User: The target is the killer suppression protein from the Terrabacteria group: MELTFATARLQRLFESQRELCRIHGGRCAKKLMTRLADLVAAPTLDEFRRLPGRCHELDGNRRGQLALDVEGGRRLIFSPNGSNIRRADGGLDWALVESVCVLEVVDYHD

The starting design is a nanobody: QVQLVESGGGLVQPGRSLRLSCAASGYTGNFIIMAWYRQAPGKQRELVASILFNYYTIYADSVKGRFTISRDNGKNTVYLQMNSLKPEDTAVYYCNVLGGNYWGQGTQVTVSS

In silico complex, binder last:
């Protein structure tokens, strides 16, 4: 599916293998790129759901965002792009999500 | 308007090599991901290889070790080096840029003795 980044700075980070490794370490950087590649290869979030990483919707102050496990408690946070991606009950229809926006990498140890 | 033009297909014998290229035009930035797909007659289109940015590559299991995807740094041109070709590699090969869901018209690869 289509992949966008919330900021140009975040996109430039992922564009530089050196910087991604410097900030996150080599093991986490590789896993981040594997997760991005899996997102891109899947036609929708519904197909992506079956892959490793326990992708799930967040609640609370991150409602409308999704999390994907990466490495050592770190997670990739993203949101669905587009309109008309809701079911009649208002829930997210994963089969209609064909584009996602990468928001940040967070450490989930708190 | 983004346009994708594939080239380098042809008829070759098993065990031979081909190199595909795809040039993207009508886009001033760099695509995050460029990819090669293929579709054999009567089958669904399948991913062959993708390259994220200029450095991170992914291959279908059926082509690992035989095919190499590469991209010119700072350009929207992607290549597929196909070595040790087999009859099951026969398909129309499509270039794709996933950031905008753009497809080329395809180039035919036929592997037959």
């Amino acid at each position: 599916m289509e992949l966008t980044f919330a900021t140009a700075r975040l996109q430039r980070l992922f564009e530089s293998q050196r910087e991604l490794c410097r900030i996150h370490g080599g093991r986490c950087a590789k896993k981040l790129m594997t997760r991005l590649a899996d997102l891109v290869a899947a036609p929708t979030l519904d197909e992506f759901r079956r892959l490793p990483g326990r992708c799930h919707e967040l609640d609370g102050n991150r409602r409308g965002q999704l999390a994907l496990d990466v490495e050592g408690g770190r997670r990739l946070i993203f949101s669905p792009n587009g309109s008309n991606i809701r079911r009649a009950d208002g829930g997210l229809d994963w089969a209609l999500v064909e584009s996602v926006c990468v928001l940040e990498v967070v450490d989930y140890h708190d | 308007q983004v346009q994708l033009v594939e080239s380098g297909g042809g008829l070759v014998q098993p065990g031979r090599s081909l190199r595909l290229s795809c040039a993207a035009s009508g886009y001033t930035g760099n695509f995050i991901i460029m990819a090669w797909y293929r579709q054999a007659p009567g089958k669904q289109r399948e991913l062959v290889a993708s390259i994220l940015f200029n450095y991170y590559t992914i291959y279908a299991d059926s082509v690992k070790g035989r095919f190499t995807i590469s991209r010119d740094n700072g350009k929207n041109t992607v290549y597929l080096q196909m070595n040790s070709l087999k009859p099951e590699d026969t398909a129309v090969y499509y270039c794709n840029v996933l950031g905008g869901n753009y497809w080329g018209q395809g180039t035919q690869v036929t592997v037959s003795s």

How does it sit?

Reply: Mostly through its CDR2 loop, against a largely helical face. Binder Leu52, Phe53, Tyr55 and Tyr56 surround target Met33, and Ile58 rests on target Ala37. From CDR1, Ile32 meets target Phe5 and Ile33 meets target Val40. Numbering runs sequentially along each chain, not by an antibody scheme. All structures and binding outcomes here are computed, not measured.

User: What does changing binder Tyr55 to Asn do?

Reply: Predicted affinity falls sharply. The tyrosine hydrogen-bonds to the backbone of target Phe14 and lies against Glu15, Gln17 and Met33. With asparagine, no reliable binding arrangement emerges, perhaps because it is too small to replace the ring. The starting design remains the current lead.

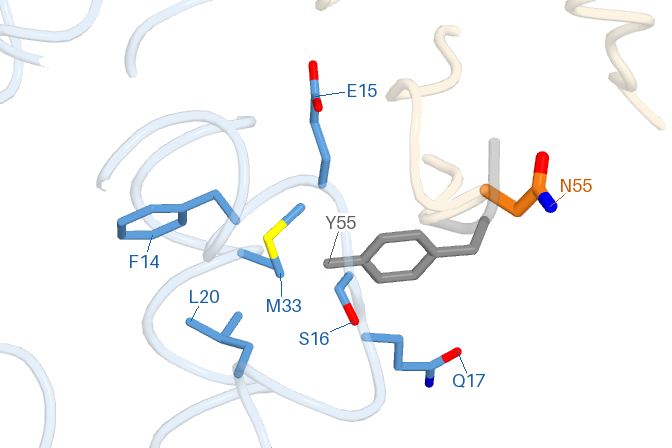
Tyr55 to Asn, overlaid on the earlier pose near target Phe14, Gln17 and Met33, with the old side chain gray, the new orange and target residues blue. In every panel, a dashed line is a polar contact in that particular model; the text goes by what most predictions agree on, which may be fewer bonds.

User: And Tyr55 to Trp, with Asn30 to Arg in CDR1?

Reply: Predicted affinity rises, making this the current lead. Tryptophan keeps the hydrogen bond to target Phe14 and trades contact with Glu15 for Leu20. Arg30 grazes target Glu15, whereas asparagine had no stable partner. The broader ring or the positive charge could be responsible.

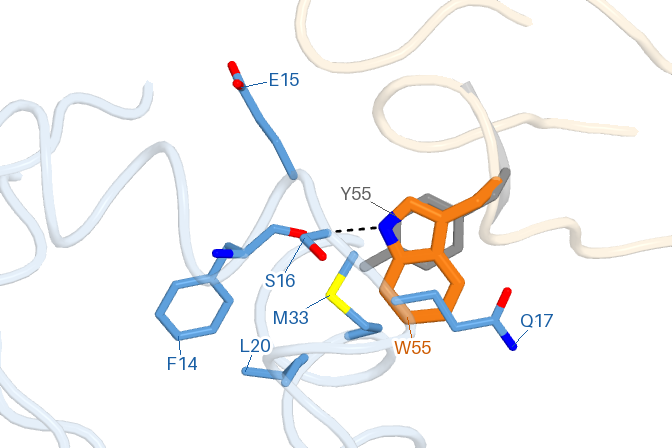
Tyr55 to Trp beside target Phe14, Gln17, Leu20 and Met33.

User: What about Ile33 to Leu, with Leu98 to Asn in CDR3?

Reply: The pair raises predicted affinity and is carried forward. Binder Leu33 adds target Ala41 to the existing Val40 contact. Asn98 settles against target Val40, which Leu98 only brushed. A closer fit at this nonpolar patch may help, though the two contributions cannot be separated.

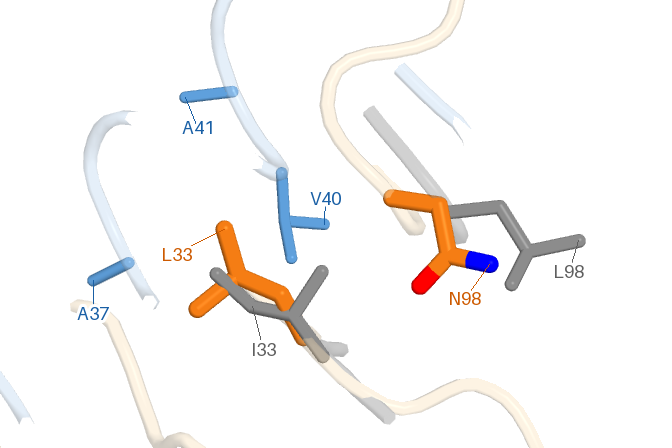
Ile33 to Leu and Leu98 to Asn near target Val40 and Ala41.

User: Leu52 to Ser, together with Phe53 to Lys?

Reply: Predicted affinity falls steeply, so neither stays. Leu52 covers target Met33, Leu36 and Ala37, while Phe53 touches Phe5, Phe14, Glu15 and Met33. The variant cannot be placed with confidence, probably because a small polar group and a charge suit this oily surface poorly.

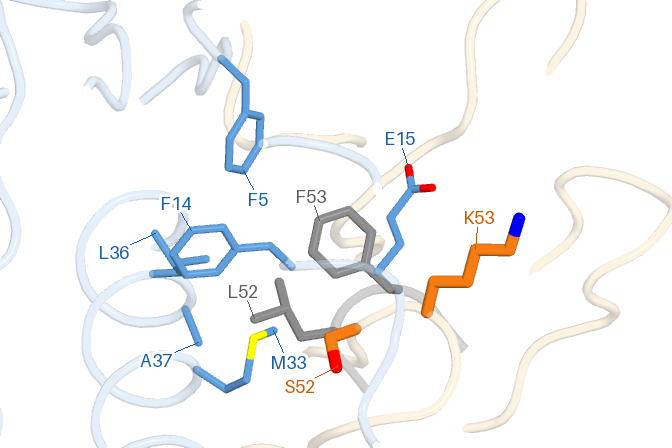
Leu52 to Ser and Phe53 to Lys near target Phe5, Phe14, Met33 and Leu36.

User: How does Tyr56 to Val fare?

Reply: There is a large fall in predicted affinity, and tyrosine stays. In the current lead it lies against target Lys30 and Met33, hydrogen-bonding to Thr34 and the Lys30 backbone. Valine, short and without a hydroxyl, keeps only Met33. Binder Leu33 also loses target Ala41.

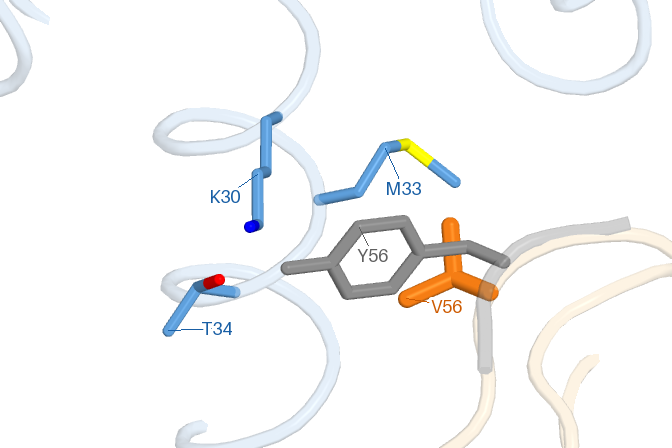
Tyr56 to Val beside target Lys30, Met33 and Thr34.

User: Suppose Leu52 and Phe53 both change to Tyr?

Reply: Predicted affinity falls, and the current lead stands. Tyr52 reaches target Val40 but gives up Met33 and Leu36, and Tyr53 loses Phe5. Binder residues 33, 56 and 98 also shed contacts. The added bulk and hydroxyls may fit this nonpolar patch less well.

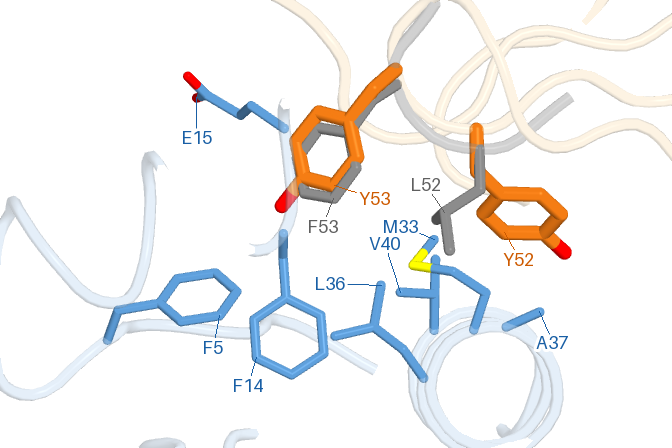
Leu52 to Tyr and Phe53 to Tyr near target Phe5, Met33, Leu36 and Val40.

User: What happens with Ile58 to Arg?

Reply: Predicted affinity rises, and this becomes the current lead. Isoleucine by now only skims target Ala37, whereas the long, positive arginine forms a salt bridge with Asp38, the likely source of the gain. Binder Tyr56 also packs against target Thr34.

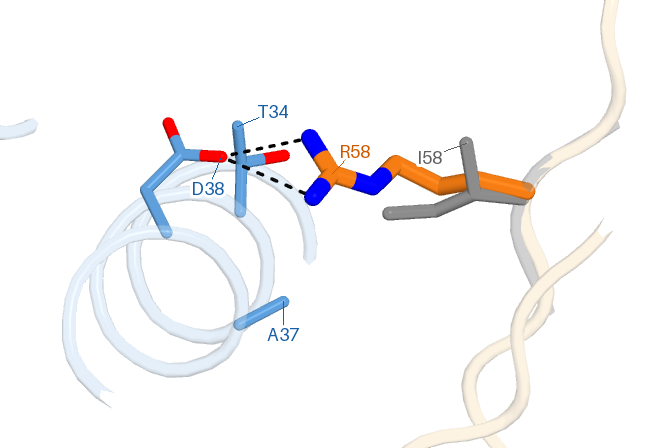
Ile58 to Arg near target Ala37 and Asp38.

User: And Ile32 to Ser?

Reply: It lifts predicted affinity and joins the current lead. Isoleucine was resting on target Leu3, while serine just grazes Leu3 and Val40. However, binder Phe53 now reaches target Leu3, and Trp55 gains Glu15. The smaller residue may let those rings settle closer.

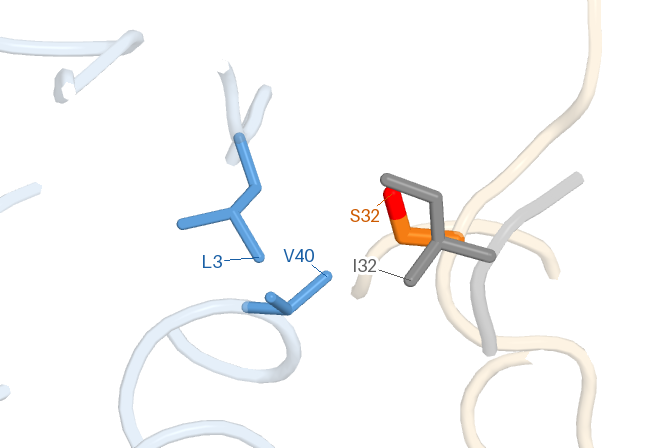
Ile32 to Ser near target Leu3 and Val40.

User: What does Arg58 to Asn give?

Reply: A fall in predicted affinity, so arginine is retained. Shorter and neutral, asparagine loses the salt bridge to target Asp38 and finds no lasting replacement. That supports a role for the charge pair.

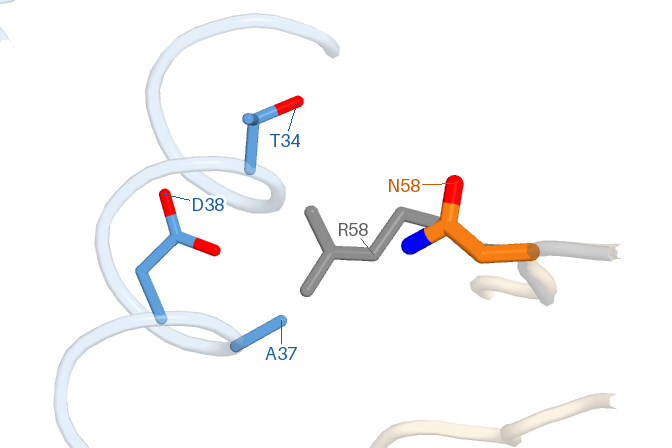
Arg58 to Asn near target Thr34, Ala37 and Asp38.

User: How about Asn54 to Ser, in CDR2?

Reply: Predicted affinity is about the same, and the current lead is kept. Asparagine has no consistent target contact and serine only brushes target Glu15, so the position seems to contribute little.

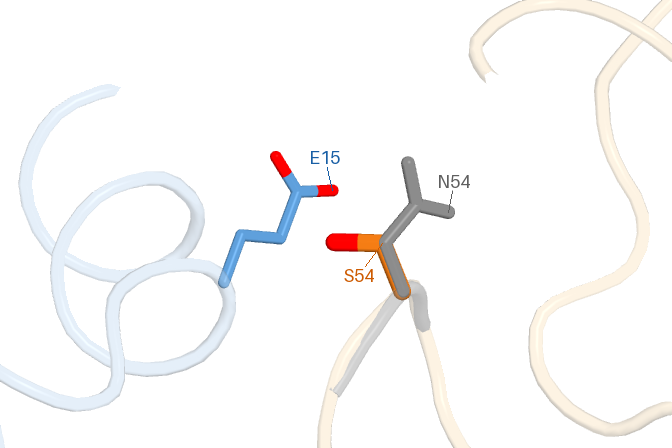
Asn54 to Ser near target Glu15.

User: Tyr56 to Asp, plus Asn98 to Glu?

Reply: Predicted affinity falls a long way, and both are discarded. Asp56 keeps target Met33 but loses Thr34. Asn98 had a backbone-to-backbone hydrogen bond with target Met1 and packed on Val40, while Glu98 hardly reaches either. Binder Gly99 gains a backbone bond to target Val40, but Tyr27 loses its bond to target Glu2, and Phe53 and Trp55 shed contacts. Either substitution could be responsible.

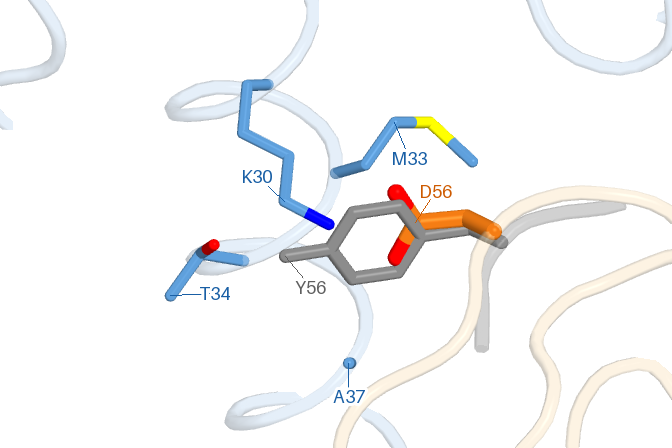
Tyr56 to Asp beside target Lys30, Met33 and Thr34.

User: What of Asn101 to Gly, in CDR3?

Reply: It leaves predicted affinity essentially level and is not adopted. Neither residue engages the target steadily. Binder Phe53 loses target Leu3, at no evident cost.

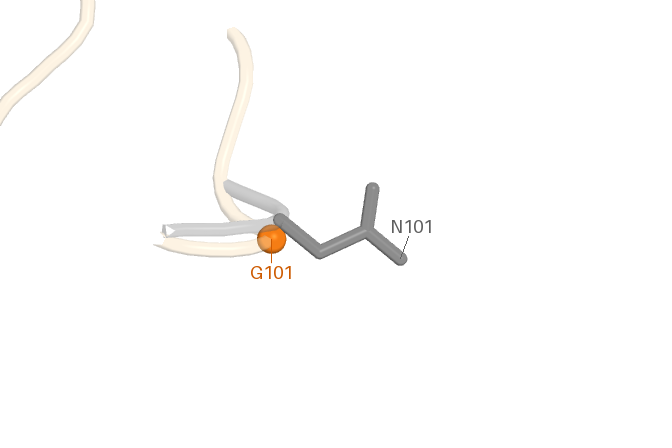
Asn101 to Gly, with no target residue close enough to draw.

User: And Leu52 to Pro with Arg58 to Leu?

Reply: Predicted affinity falls heavily, so the current lead holds. Proline keeps target Met33 but loses Leu36 and Ala37, and Leu58 trades the Asp38 salt bridge for glancing contacts. The nanobody shifts, making new contacts, including target Leu36 and Ala29, while losing Glu2 and Ala41. Proline may also distort the loop.

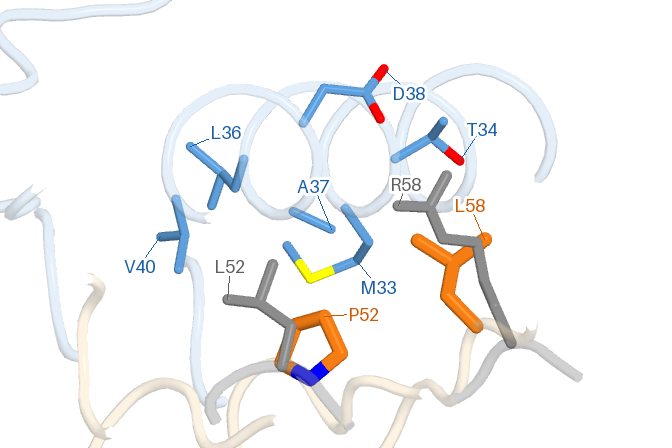
Leu52 to Pro and Arg58 to Leu near target Met33, Leu36, Ala37 and Asp38.

User: What about Leu52 to Glu alone?

Reply: This brings a steep fall in predicted affinity and is set aside. Leucine's packing against target Met33, Leu36 and Ala37 gives way to no dependable pose. Burying a negative charge against those nonpolar side chains is probably costly.

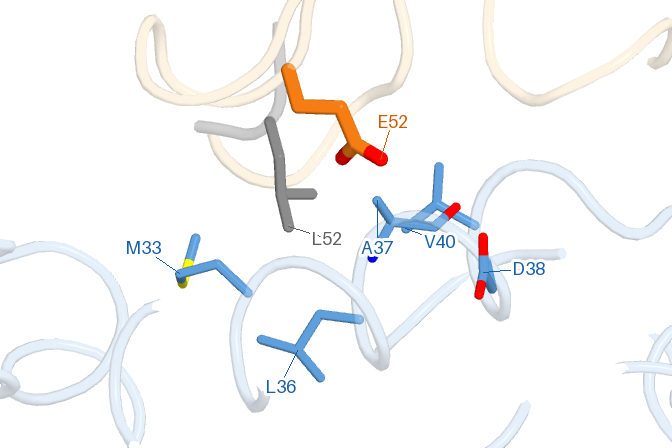
Leu52 to Glu near target Met33, Leu36 and Ala37.

User: How does Tyr56 to Leu compare with the current lead?

Reply: Predicted affinity falls, and tyrosine stays. Leucine touches target Met33 but loses both packing and the hydrogen bond with Thr34. Binder Phe53 and Trp55 also lose target Leu3 and Glu15, respectively. Hydrophobicity alone seems insufficient here.

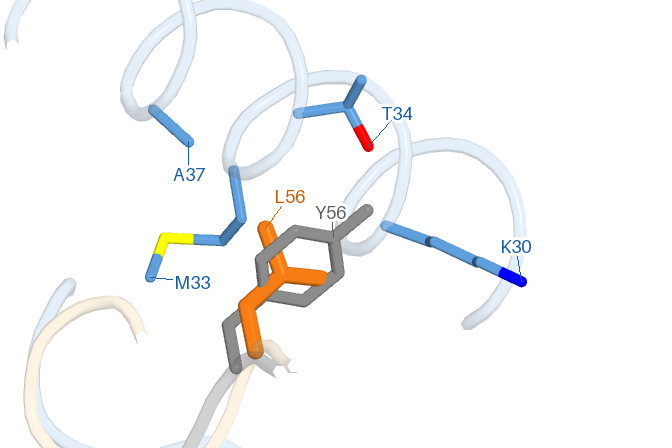
Tyr56 to Leu beside target Met33 and Thr34.

User: Phe53 to Ile, combined with Trp55 to Leu?

Reply: Predicted affinity falls markedly, and neither is kept. Together the rings span target Leu3, Phe5, Phe14, Glu15, Gln17, Leu20 and Met33. Without them the modelled placement is uncertain, suggesting that smaller, branched side chains cannot fill that space.

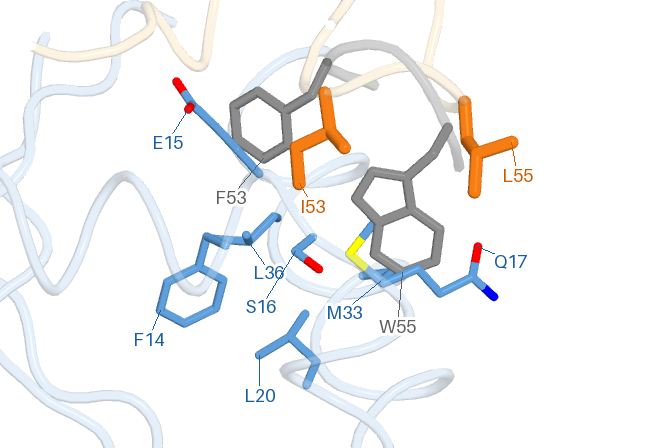
Phe53 to Ile and Trp55 to Leu near target Phe14, Leu20 and Met33.

User: And Trp55 to Leu with Arg30 to Ile?

Reply: The fall in predicted affinity is large, leaving the current lead in place. Binder Arg30 has a salt bridge with target Glu15 in that lead, while isoleucine makes no steady contact. Leu55 touches only target Ser16 and Gln17, losing the Phe14 hydrogen bond and packing with Glu15, Leu20 and Met33. Both losses plausibly matter.

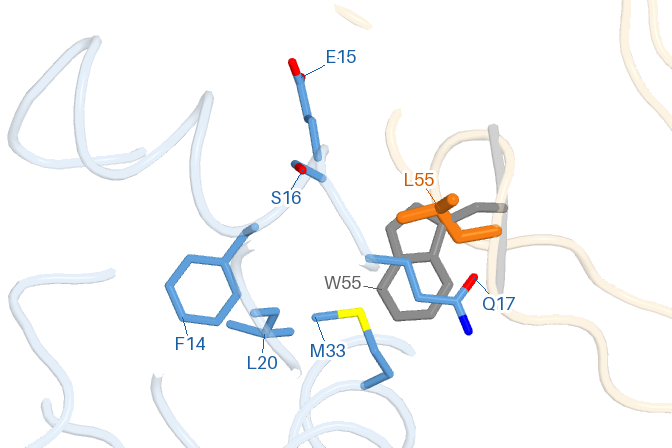
Trp55 to Leu near target Phe14, Ser16, Gln17 and Leu20.

User: What about Ser32 to Phe with Tyr56 to Arg?

Reply: Predicted affinity falls substantially, and the pair is dropped. Phe32 packs against target Leu3, Phe5 and Gln11, far more than serine did, but binder Phe53 loses target Leu3, perhaps through crowding. Arg56 keeps only target Met33, losing Thr34, and binder Asn98 loses its bond to target Met1. The blame cannot be divided.

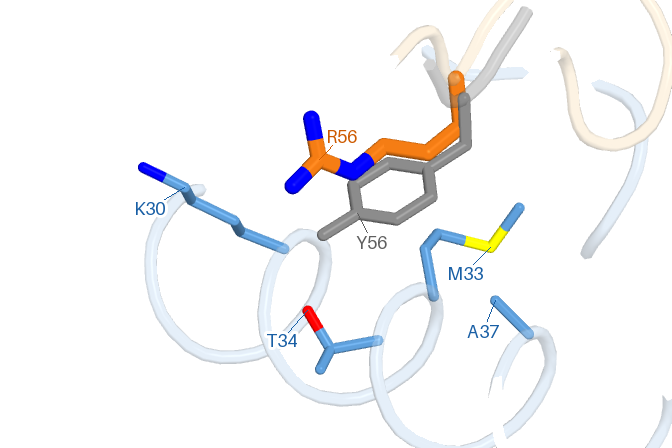
Tyr56 to Arg beside target Lys30, Met33 and Thr34.

User: Which design is best overall?

Reply: The one carrying Arg30, Ser32, Leu33, Trp55, Arg58 and Asn98. Its predicted affinity is far above the start's, and its interface is confidently modelled.

Its sequence is: QVQLVESGGGLVQPGRSLRLSCAASGYTGRFSLMAWYRQAPGKQRELVASILFNWYTRYADSVKGRFTISRDNGKNTVYLQMNSLKPEDTAVYYCNVNGGNYWGQGTQVTVSS

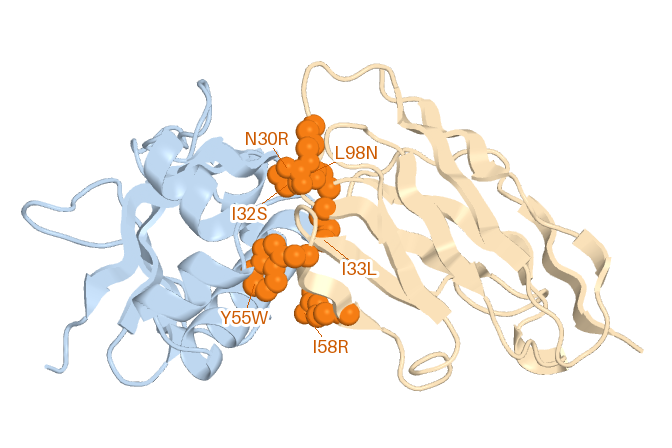
The final complex, with the target pale blue, the binder pale orange and side chains that differ from the start as orange spheres.

User: So what does this target want from a binder?

Reply: The predictions favor a hydrophobic, aromatic CDR2 around target Met33: leucine at 52 against target Leu36 and Ala37, phenylalanine at 53 against Phe5 and Phe14, a large hydrogen-bonding ring at 55 by the Phe14 backbone, and tyrosine at 56 reaching Thr34.

Around that core, they favor arginine at 58 for target Asp38 and a small serine at 32. Arg30 opposite target Glu15, and Leu33 and Asn98 at target Val40, also fit, though they were only changed in pairs. Binder positions 54 and 101 appear tolerant.

They weigh against charge at 52, shrinking the rings at 55 or 56, and giving up the salt bridge at 58. Every pair that replaced Phe53 also lowered predicted affinity.